# Side-chain changes in a nanobody against a bacterial transcriptional regulator

The target was a transcriptional regulator from Pseudomonadota, or possibly one domain of it. Its binding site combined a proline-rich loop near the amino terminus with two largely hydrophobic patches formed by helices and adjoining loops.

Target sequence: MKKTAAPADSGKPIEPILPRVGLSKWAQIAPFIPMCRESWRKLGLAGKAPQPIRMSRTHSCYSNAEVHWWLQHPLGYAMAPHEGQEAA

Starting nanobody (VHH): QVQLVESGGGSVQAGGSLRLSCAASGYTSSIISIAWFRQAPGKGDERVAVIFLKNNFTNYADSVKGRFTISQDNAKNTVYLQMNSLKPEDTALYYCASLYLDSSGNLVLNWGQGTQVTVSS

Modelled complex:
Amino acid sequence: MKKTAAPADSGKPIEPILPRVGLSKWAQIAPFIPMCRESWRKLGLAGKAPQPIRMSRTHSCYSNAEVHWWLQHPLGYAMAPHEGQEAA
Amino acid sequence: QVQLVESGGGSVQAGGSLRLSCAASGYTSSIISIAWFRQAPGKGDERVAVIFLKNNFTNYADSVKGRFTISQDNAKNTVYLQMNSLKPEDTALYYCASLYLDSSGNLVLNWGQGTQVTVSS
């Protein structure tokens, strides 16, 4: 439930863009995700959405490419061996 | 580029129904999904429903499940939000947003200006 620009401004909302490649934090992908963060997390644990990539104990990010893929195939998304849900 | 125009808002008494329309124009073949959001006075935005146009996958906020239905008419490039059993808490500015691929292959989220829904007791 995300909107990066309020309509009460000059009437020119900032349209979020997600590049095809790179890494993004939750805050950057959240406007594109059609569910709340907890639902998204559960879907990732079930192998039906990209899981976060741990950058440190307290910092995670998402692959832009995997988020792009999921958004274009949300019911057909399958965890490929490269998804790294259990990256240890 | 995609342009979105909402319509169908208005005033209704509690228990009533309204149907909102979100008409898309421009690069409509690049649209992946359309969602309805609402912004109530003094509150943040809430996504109430989303539909993915290719496969009709839908998802709803818990606050509207069983009362609201999102659907599409692909021939008209229009997405609808049927709102039944309306409550005063549903009073908000309702706007639709499209998720589409731009010419560079980036995902872009775009939204319209919205349509006001007011539910009185």
């Amino acid at each position: 439930m995300k909107k990066t620009a309020a309509p009460a401004d000059s009437g020119k909302p900032i349209e979020p863009i997600l590049p095809r490649v790179g890494l993004s934090k939750w805050a950057q992908i959240a406007p594109f995700i059609p569910m709340c963060r907890e639902s998204w997390r559960k879907l990732g644990l079930a192998g039906k959405a990209p899981q976060p990539i741990r950058m440190s104990r307290t910092h995670s990010c998402y692959s832009n490419a995997e988020v792009h893929w999921w958004l274009q195939h949300p019911l057909g998304y399958a965890m490929a061996p490269h998804e790294g849900q259990e990256a240890a | 580029q995609v342009q979105l125009v909402e319509s169908g808002g208005g005033s209704v008494q509690a228990g009533g129904s309204l149907r909102l329309s979100c008409a898309a124009s421009g690069y409509t073949s690049s649209i992946i999904s359309i969602a309805w959001f609402r912004q109530a006075p003094g509150k943040g935005d809430e996504r109430v429903a989303v539909i993915f146009l290719k496969n009709n996958f839908t998802n709803y906020a818990d606050s509207v499940k069983g009362r609201f239905t999102i659907s599409q008419d692909n021939a008209k490039n229009t997405v609808y939000l049927q709102m039944n059993s309306l409550k005063p808490e549903d009073t908000a500015l309702y706007y639709c947003a499209s998720l589409y691929l731009d010419s560079s292959g980036n995902l872009v989220l775009n939204w319209g200006q919205g349509t006001q829904v007011t539910v009185s007791s």

Residues are numbered sequentially along each chain, without an antibody numbering scheme. All structures and binding effects described here were computed, and only experiments could confirm them.

In the starting model, the binder's CDR3 loop ran along target residues Glu15 to Arg20 and reached Phe32, His68 and Leu71. Its CDR2 loop covered target Pro34, Pro74 and Leu75. Each variant was made from the best design so far, called the parent, and compared with it.

## Variant 1: Phe57→Leu and Leu109→His

Combining Phe57→Leu with Leu109→His gave a predicted loss. In the parent, Phe57 lay against target Pro74 and Leu75, while Leu109 met target Pro16, Pro31 and Phe32 and shared a backbone hydrogen bond with Pro16. The variant could not be placed reliably on the target, and neither change could be blamed individually.

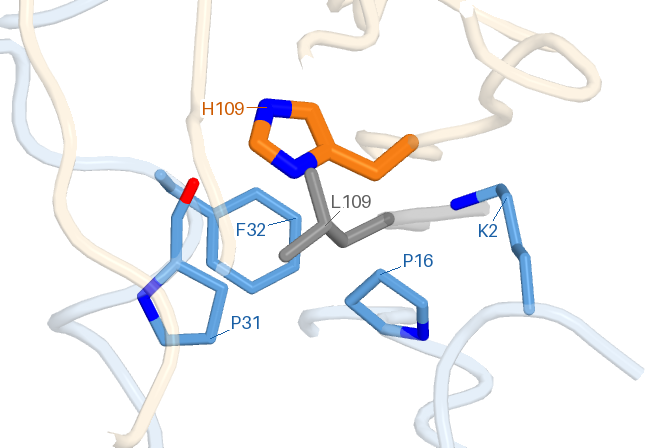
Leu109→His is shown with the old side chain in gray, the new one in orange, and target residues including Pro16, Pro31 and Phe32 in blue. In every panel, a dashed line is a polar contact in that particular model; the discussion ignores those that don't recur across predictions.

## Variant 2: Leu107→Arg

Leu107→Arg was expected to hurt greatly. The leucine had rested among target Leu18, His68 and Leu71, its backbone hydrogen-bonded to that of Leu18. No dependable binding geometry emerged for arginine. A long, charged side chain probably suited these mostly nonpolar surroundings poorly, since removing a charge from water is costly.

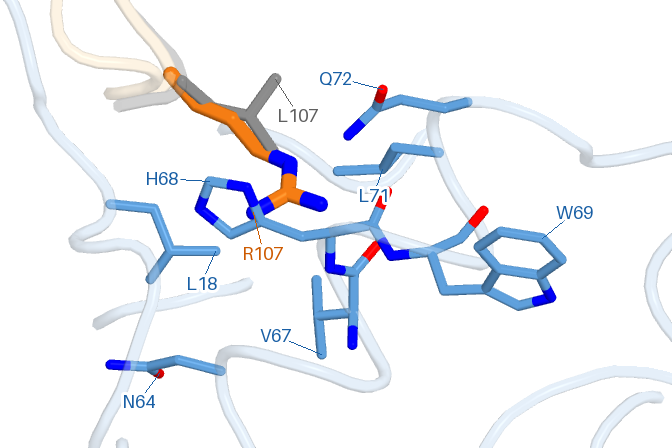
Leu107→Arg is overlaid on the parent's pose, near target Leu18, His68 and Leu71.

## Variant 3: Asn55→Leu and Leu109→Tyr

Asn55→Leu and Leu109→Tyr together were expected to hurt. The first removed a polar group beside target Leu75, and the second put a large ring where leucine had met target Pro16, Pro31 and Phe32. The modelled complex was too uncertain to show how either new side chain sat.

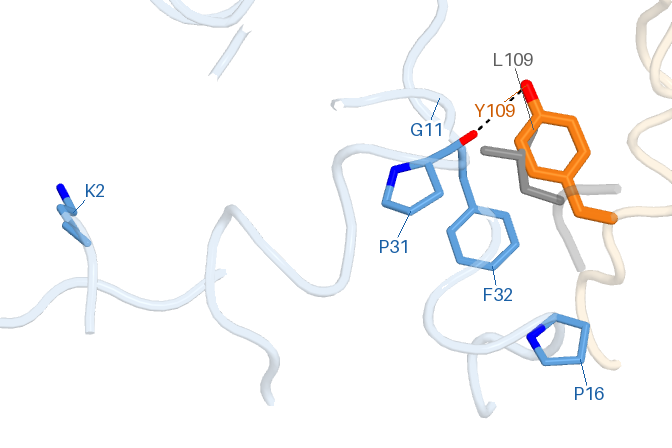
Leu109→Tyr is shown near target Pro16, Pro31 and Phe32.

## Variant 4: Asn106→Ile

The CDR3 change Asn106→Ile produced a predicted loss. Asparagine had lain against target Ile17 and Pro19, neighbors that might seem to invite a hydrophobic residue, yet the variant had no trustworthy placement. The amide may have been useful, or the β-branched isoleucine may have constrained the loop.

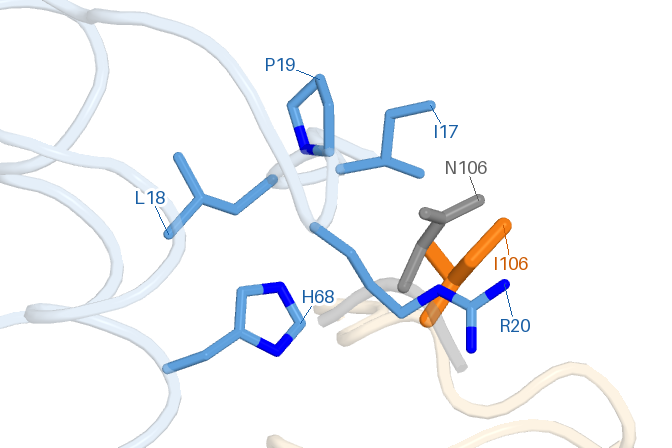
Asn106→Ile appears with target Ile17, Pro19 and Arg20.

## Variant 5: Leu107→Ala and Val108→Ala

Leu107→Ala with Val108→Ala brought a predicted gain, and this variant became the parent. Ala107 kept the backbone hydrogen bond to target Leu18 and the contact with His68, but exchanged packing against Leu18 and Leu71 for Phe32. Ala108 only grazed target Ile17, where valine had packed, and binder Trp111 gained contact with target Ala6.

Smaller side chains may have let CDR3 settle more comfortably, although the two contributions could not be separated.

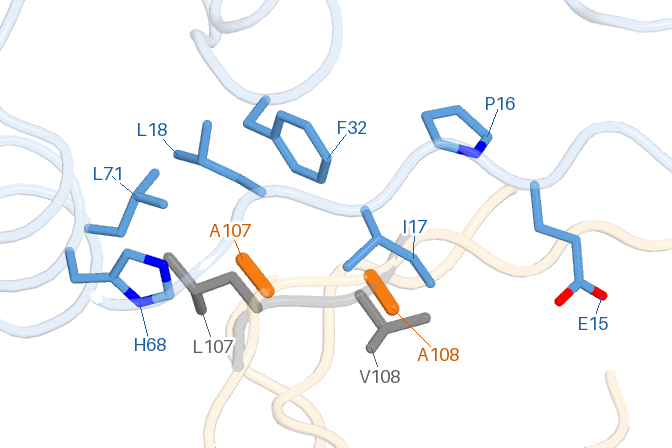
Leu107→Ala and Val108→Ala are shown among target Ile17, Leu18, Phe32, His68 and Leu71.

## Variant 6: Phe57→Val and Ala108→Ser

For Phe57→Val with Ala108→Ser, the predicted loss was large, and the binder's position became uncertain. Valine could plausibly cover less of target Pro74 and Leu75 than the aromatic ring had. However, serine also added a hydroxyl near the nonpolar target residues Pro16, Ile17 and Phe32, so either change could have been responsible.

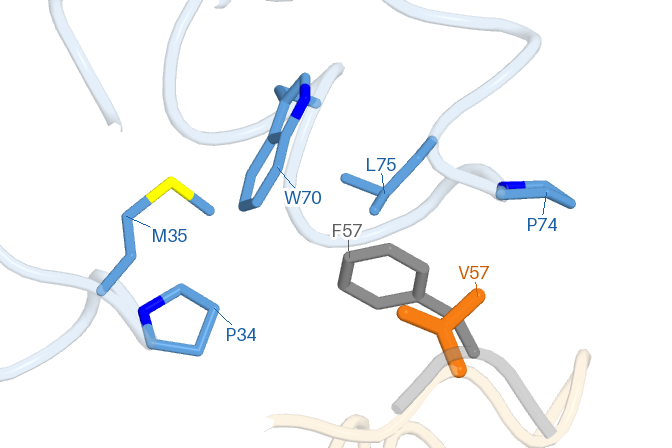
Phe57→Val appears with target Trp70, Pro74 and Leu75.

## Variant 7: Gly105→Leu

Gly105→Leu in CDR3 was expected to hurt. Glycine had only brushed target Arg20 and His68, whereas leucine packed against Arg20, so the contacts did not explain the loss. Glycine allows backbone angles that other residues resist, and the loop may have relied on that freedom.

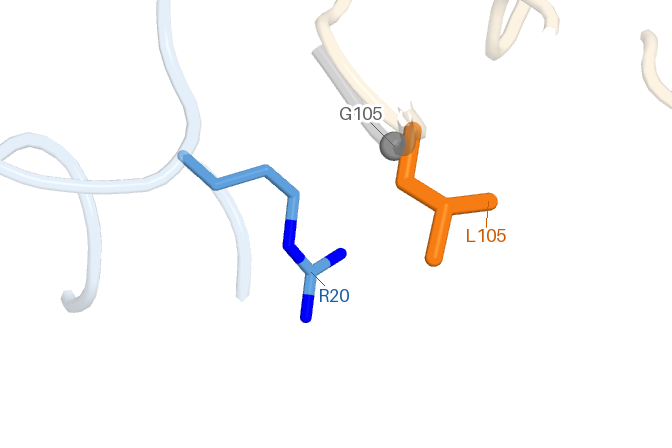
Gly105→Leu is shown beside target Arg20.

## Variant 8: Phe52→Tyr and Asn55→Glu

Phe52→Tyr and Asn55→Glu left predicted binding about the same and were not adopted. Tyr52 retained the contacts with target Pro34 and Pro74 but lost Leu71. Glu55 kept contact with target Leu75, hydrogen-bonded to its backbone and also reached Pro74. A cost at one CDR2 position may have offset a benefit at the other.

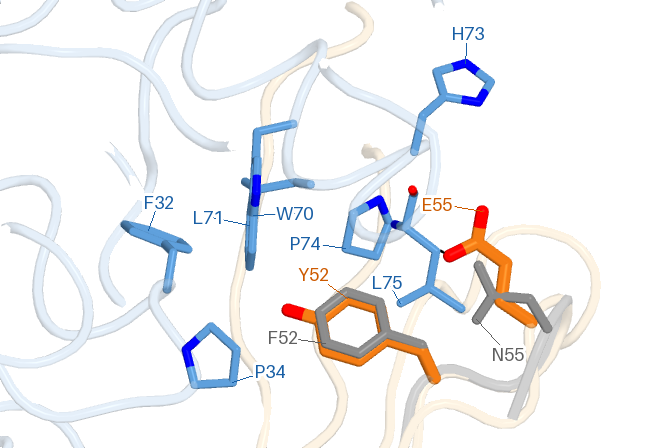
Phe52→Tyr and Asn55→Glu appear with target Pro34, Leu71, Pro74 and Leu75.

## Variant 9: Leu109→Tyr

Made alone, Leu109→Tyr gave a predicted loss. Tyrosine still met target Phe32 and formed a hydrogen bond to the Pro31 backbone, but it gave up leucine's packing against Pro16 and Pro31 and the backbone bond to Pro16. Binder Phe37 also lost contact with target Met1. The phenol ring was perhaps too bulky for this position.

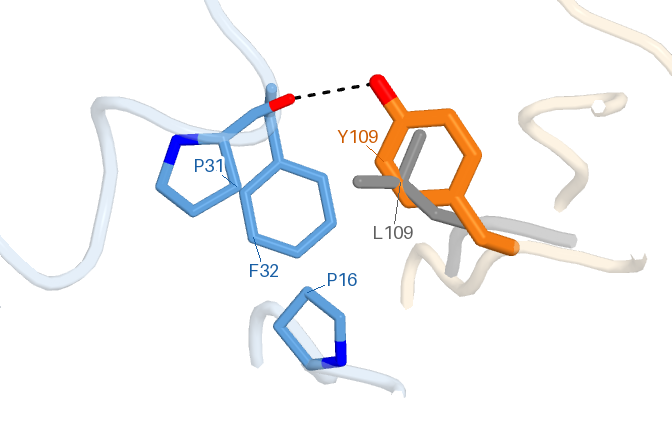
Leu109→Tyr is drawn with target Pro16, Pro31 and Phe32.

## Variant 10: Asn55→Thr and Asn110→Val

Pairing Asn55→Thr with Asn110→Val was expected to hurt severely. In the parent, Asn55 touched target Leu75, while Asn110 in CDR3 had no persistent target contact. Both replacements were β-branched and might have disturbed their loops, but without a reliable model of the complex the cause remained open.

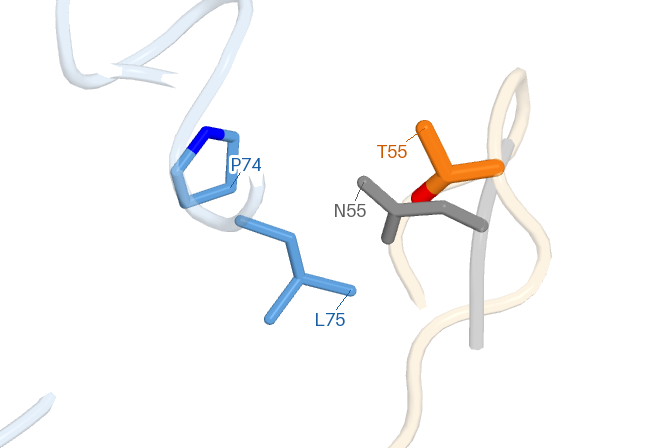
Asn55→Thr is shown beside target Pro74 and Leu75.

## Variant 11: Asn59→Arg

Asn59→Arg in CDR2 was expected to help and was carried forward. Asparagine had only skimmed target Pro34 and Met35, whereas arginine packed against Met35. Binder Asn55 meanwhile drew back from target Leu75. The benefit probably came from reach, since arginine's long hydrocarbon segment can lie along a methionine while its charged tip stays in water.

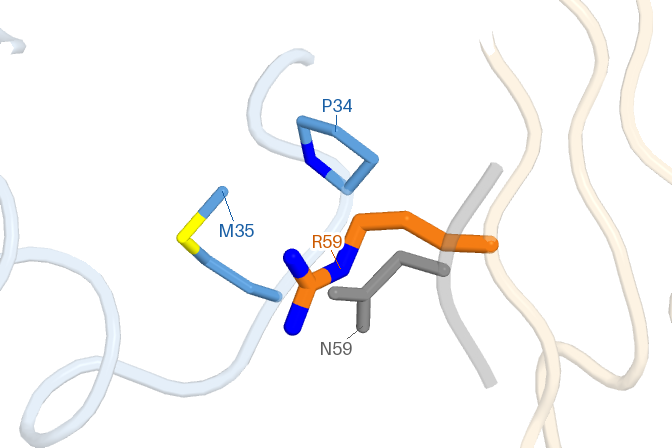
Asn59→Arg appears with target Pro34 and Met35.

## Variant 12: Tyr100→Ser and Ala107→Val

Tyr100→Ser with Ala107→Val resulted in a predicted loss. Ser100 lacked tyrosine's marginal contact with target Glu15. Val107 kept the backbone bond to target Leu18 and added packing against Leu71, but lost a hydrogen bond to His68. Elsewhere in CDR3, Leu99 parted from target Leu71, and Leu109 from target Pro31 and Phe32, suggesting that one or both changes had shifted the loop.

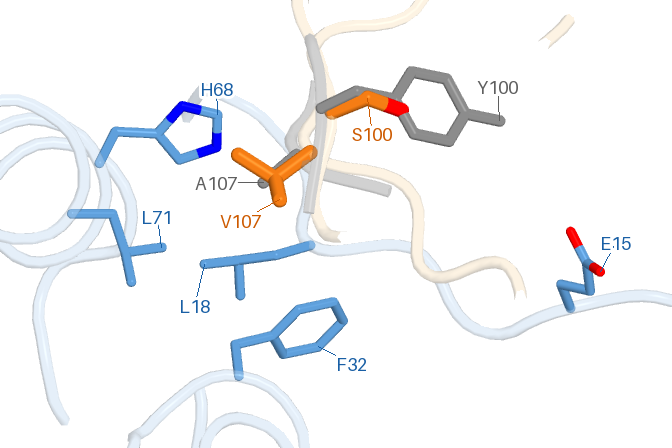
Tyr100→Ser and Ala107→Val are shown with target Glu15, Leu18, Phe32, His68 and Leu71.

## Variant 13: Asn55→Asp

Asn55→Asp yielded a predicted gain and entered the parent. Asparagine had been only loosely associated with target Pro74 and Leu75, while aspartate packed against Leu75 and hydrogen-bonded to its backbone. Binder Phe52 gained contact with target Trp70, although binder Leu109 lost its backbone bond to target Pro16.

Aspartate has nearly the shape of asparagine but is a stronger hydrogen-bond acceptor, which probably suited this stretch of target backbone.

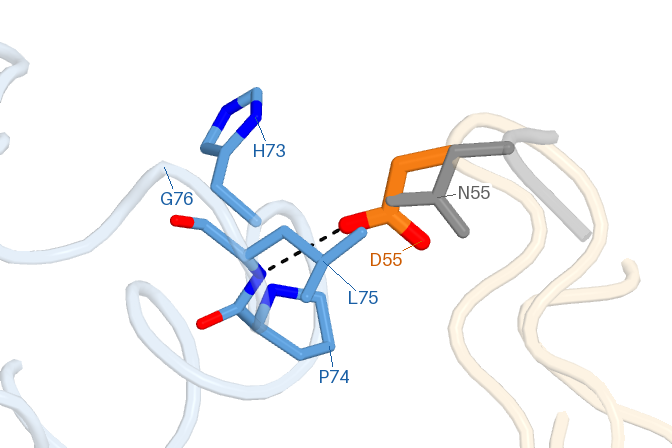
Asn55→Asp is shown beside target His73, Pro74, Leu75 and Gly76.

## Variant 14: Lys54→Arg and Leu109→His

Together, Lys54→Arg and Leu109→His were expected to help, and both were kept. Arg54 in CDR2 hydrogen-bonded to target Gln72, which lysine had scarcely reached. His109 retained target Phe32 but not Pro16 or Pro31. Binder Trp111 gained a hydrogen bond to target Glu15, while binder Arg59 lost contact with target Pro34.

The new polar contacts may have outweighed the lost packing. Histidine had also been part of the predicted loss in variant 1, with a different partner and parent, so its own effect remained unknown.

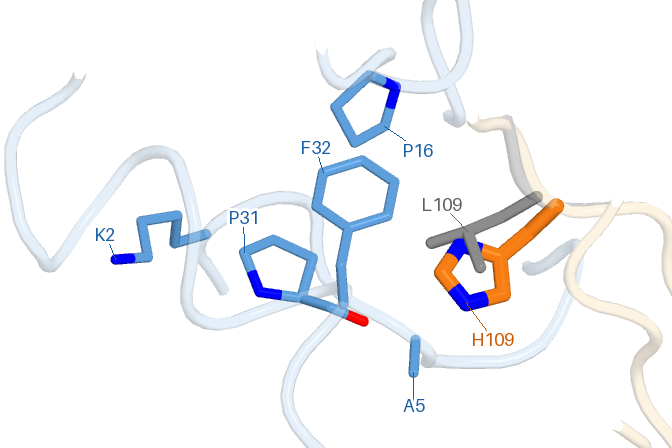
Leu109→His appears with target Pro16, Pro31 and Phe32.

## Variant 15: Asp55→Thr

Asp55→Thr caused a large predicted loss. The hydrogen bond to the backbone of target Leu75 disappeared, and threonine made only glancing contact with Gln72, Pro74 and Leu75. Its short, neutral, branched side chain apparently could not replace the carboxylate. This also suggested that threonine had contributed to the loss in variant 10.

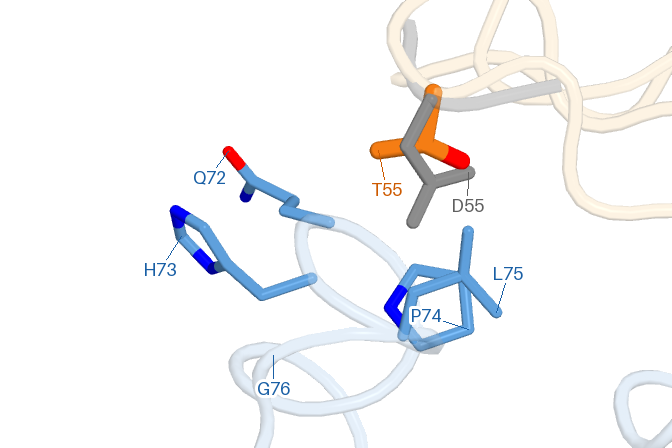
Asp55→Thr is shown near target Gln72, Pro74 and Leu75.

## Variant 16: Ser29→Tyr and Asn56→Gly

Ser29→Tyr with Asn56→Gly was predicted to be roughly neutral, so the parent was retained. Position 29 in CDR1 made no lasting target contact with either side chain. Position 56 in CDR2 went from no lasting contact to a faint one with target Leu75, and binder Trp111 lost its packing against target Glu15. Both changed positions seemed peripheral.

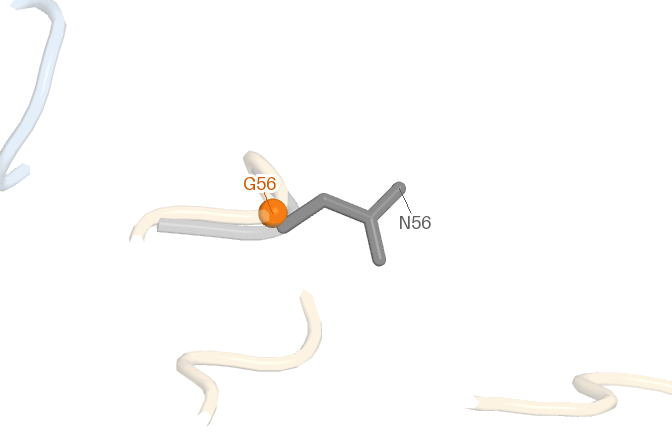
Asn56→Gly is shown with no target residue close enough to be drawn.

## Variant 17: Leu101→Thr and Ser104→Tyr

Leu101→Thr and Ser104→Tyr made little difference to predicted binding and were not carried forward. Leu101 had lightly touched target His68 and Gln72, and threonine brushed only Gln72. Tyrosine, like serine, merely grazed target Arg20. These CDR3 side chains probably had little contact to lose.

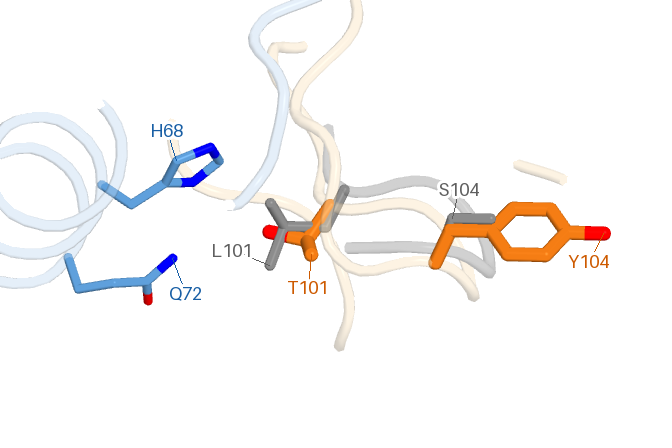
Leu101→Thr and Ser104→Tyr appear with target His68 and Gln72.

## The resulting design

Variant 14 was the best design overall, with a large predicted gain over the start and a confidently modelled interface. It carried Lys54→Arg, Asn55→Asp, Asn59→Arg, Leu107→Ala, Val108→Ala and Leu109→His.

Final sequence: QVQLVESGGGSVQAGGSLRLSCAASGYTSSIISIAWFRQAPGKGDERVAVIFLRDNFTRYADSVKGRFTISQDNAKNTVYLQMNSLKPEDTALYYCASLYLDSSGNAAHNWGQGTQVTVSS

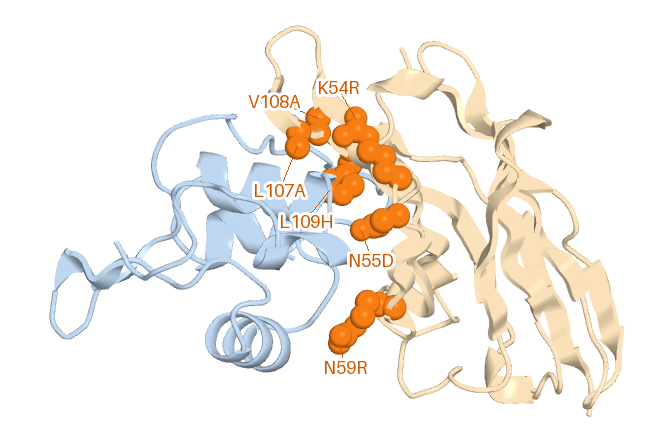
The whole final complex is shown with the target in pale blue, the binder in pale orange and the side chains that differ from the start as orange spheres.

## What the predictions favored

In CDR2, the predictions favored an aromatic center with polar edges. Binder Phe52 and Phe57 together covered target Pro34, Trp70, Leu71, Pro74 and Leu75. The best-supported choices, each tested alone, were aspartate at 55 for the backbone of target Leu75 and a long arginine at 59 for target Met35. Arginine at 54 bonded to target Gln72 but was tested only in a pair.

In CDR3, they favored glycine at 105, asparagine at 106 beside target Ile17 and Pro19, and paired alanines at 107 and 108, with the backbone of 107 bonded to target Leu18. Binder Leu99, Ala107 and His109 gathered around target Phe32. The framework also contributed, with Arg47 hydrogen-bonded to the backbone of target Ile33, and the aromatic Tyr95 and Trp111 against the target's amino-terminal loop.

The predictions argued most strongly against threonine at binder position 55 and arginine at 107, and also against leucine at 105, isoleucine at 106 and tyrosine at 109. Overall, they favored a compact CDR3 and well-placed polar groups over added bulk in that loop.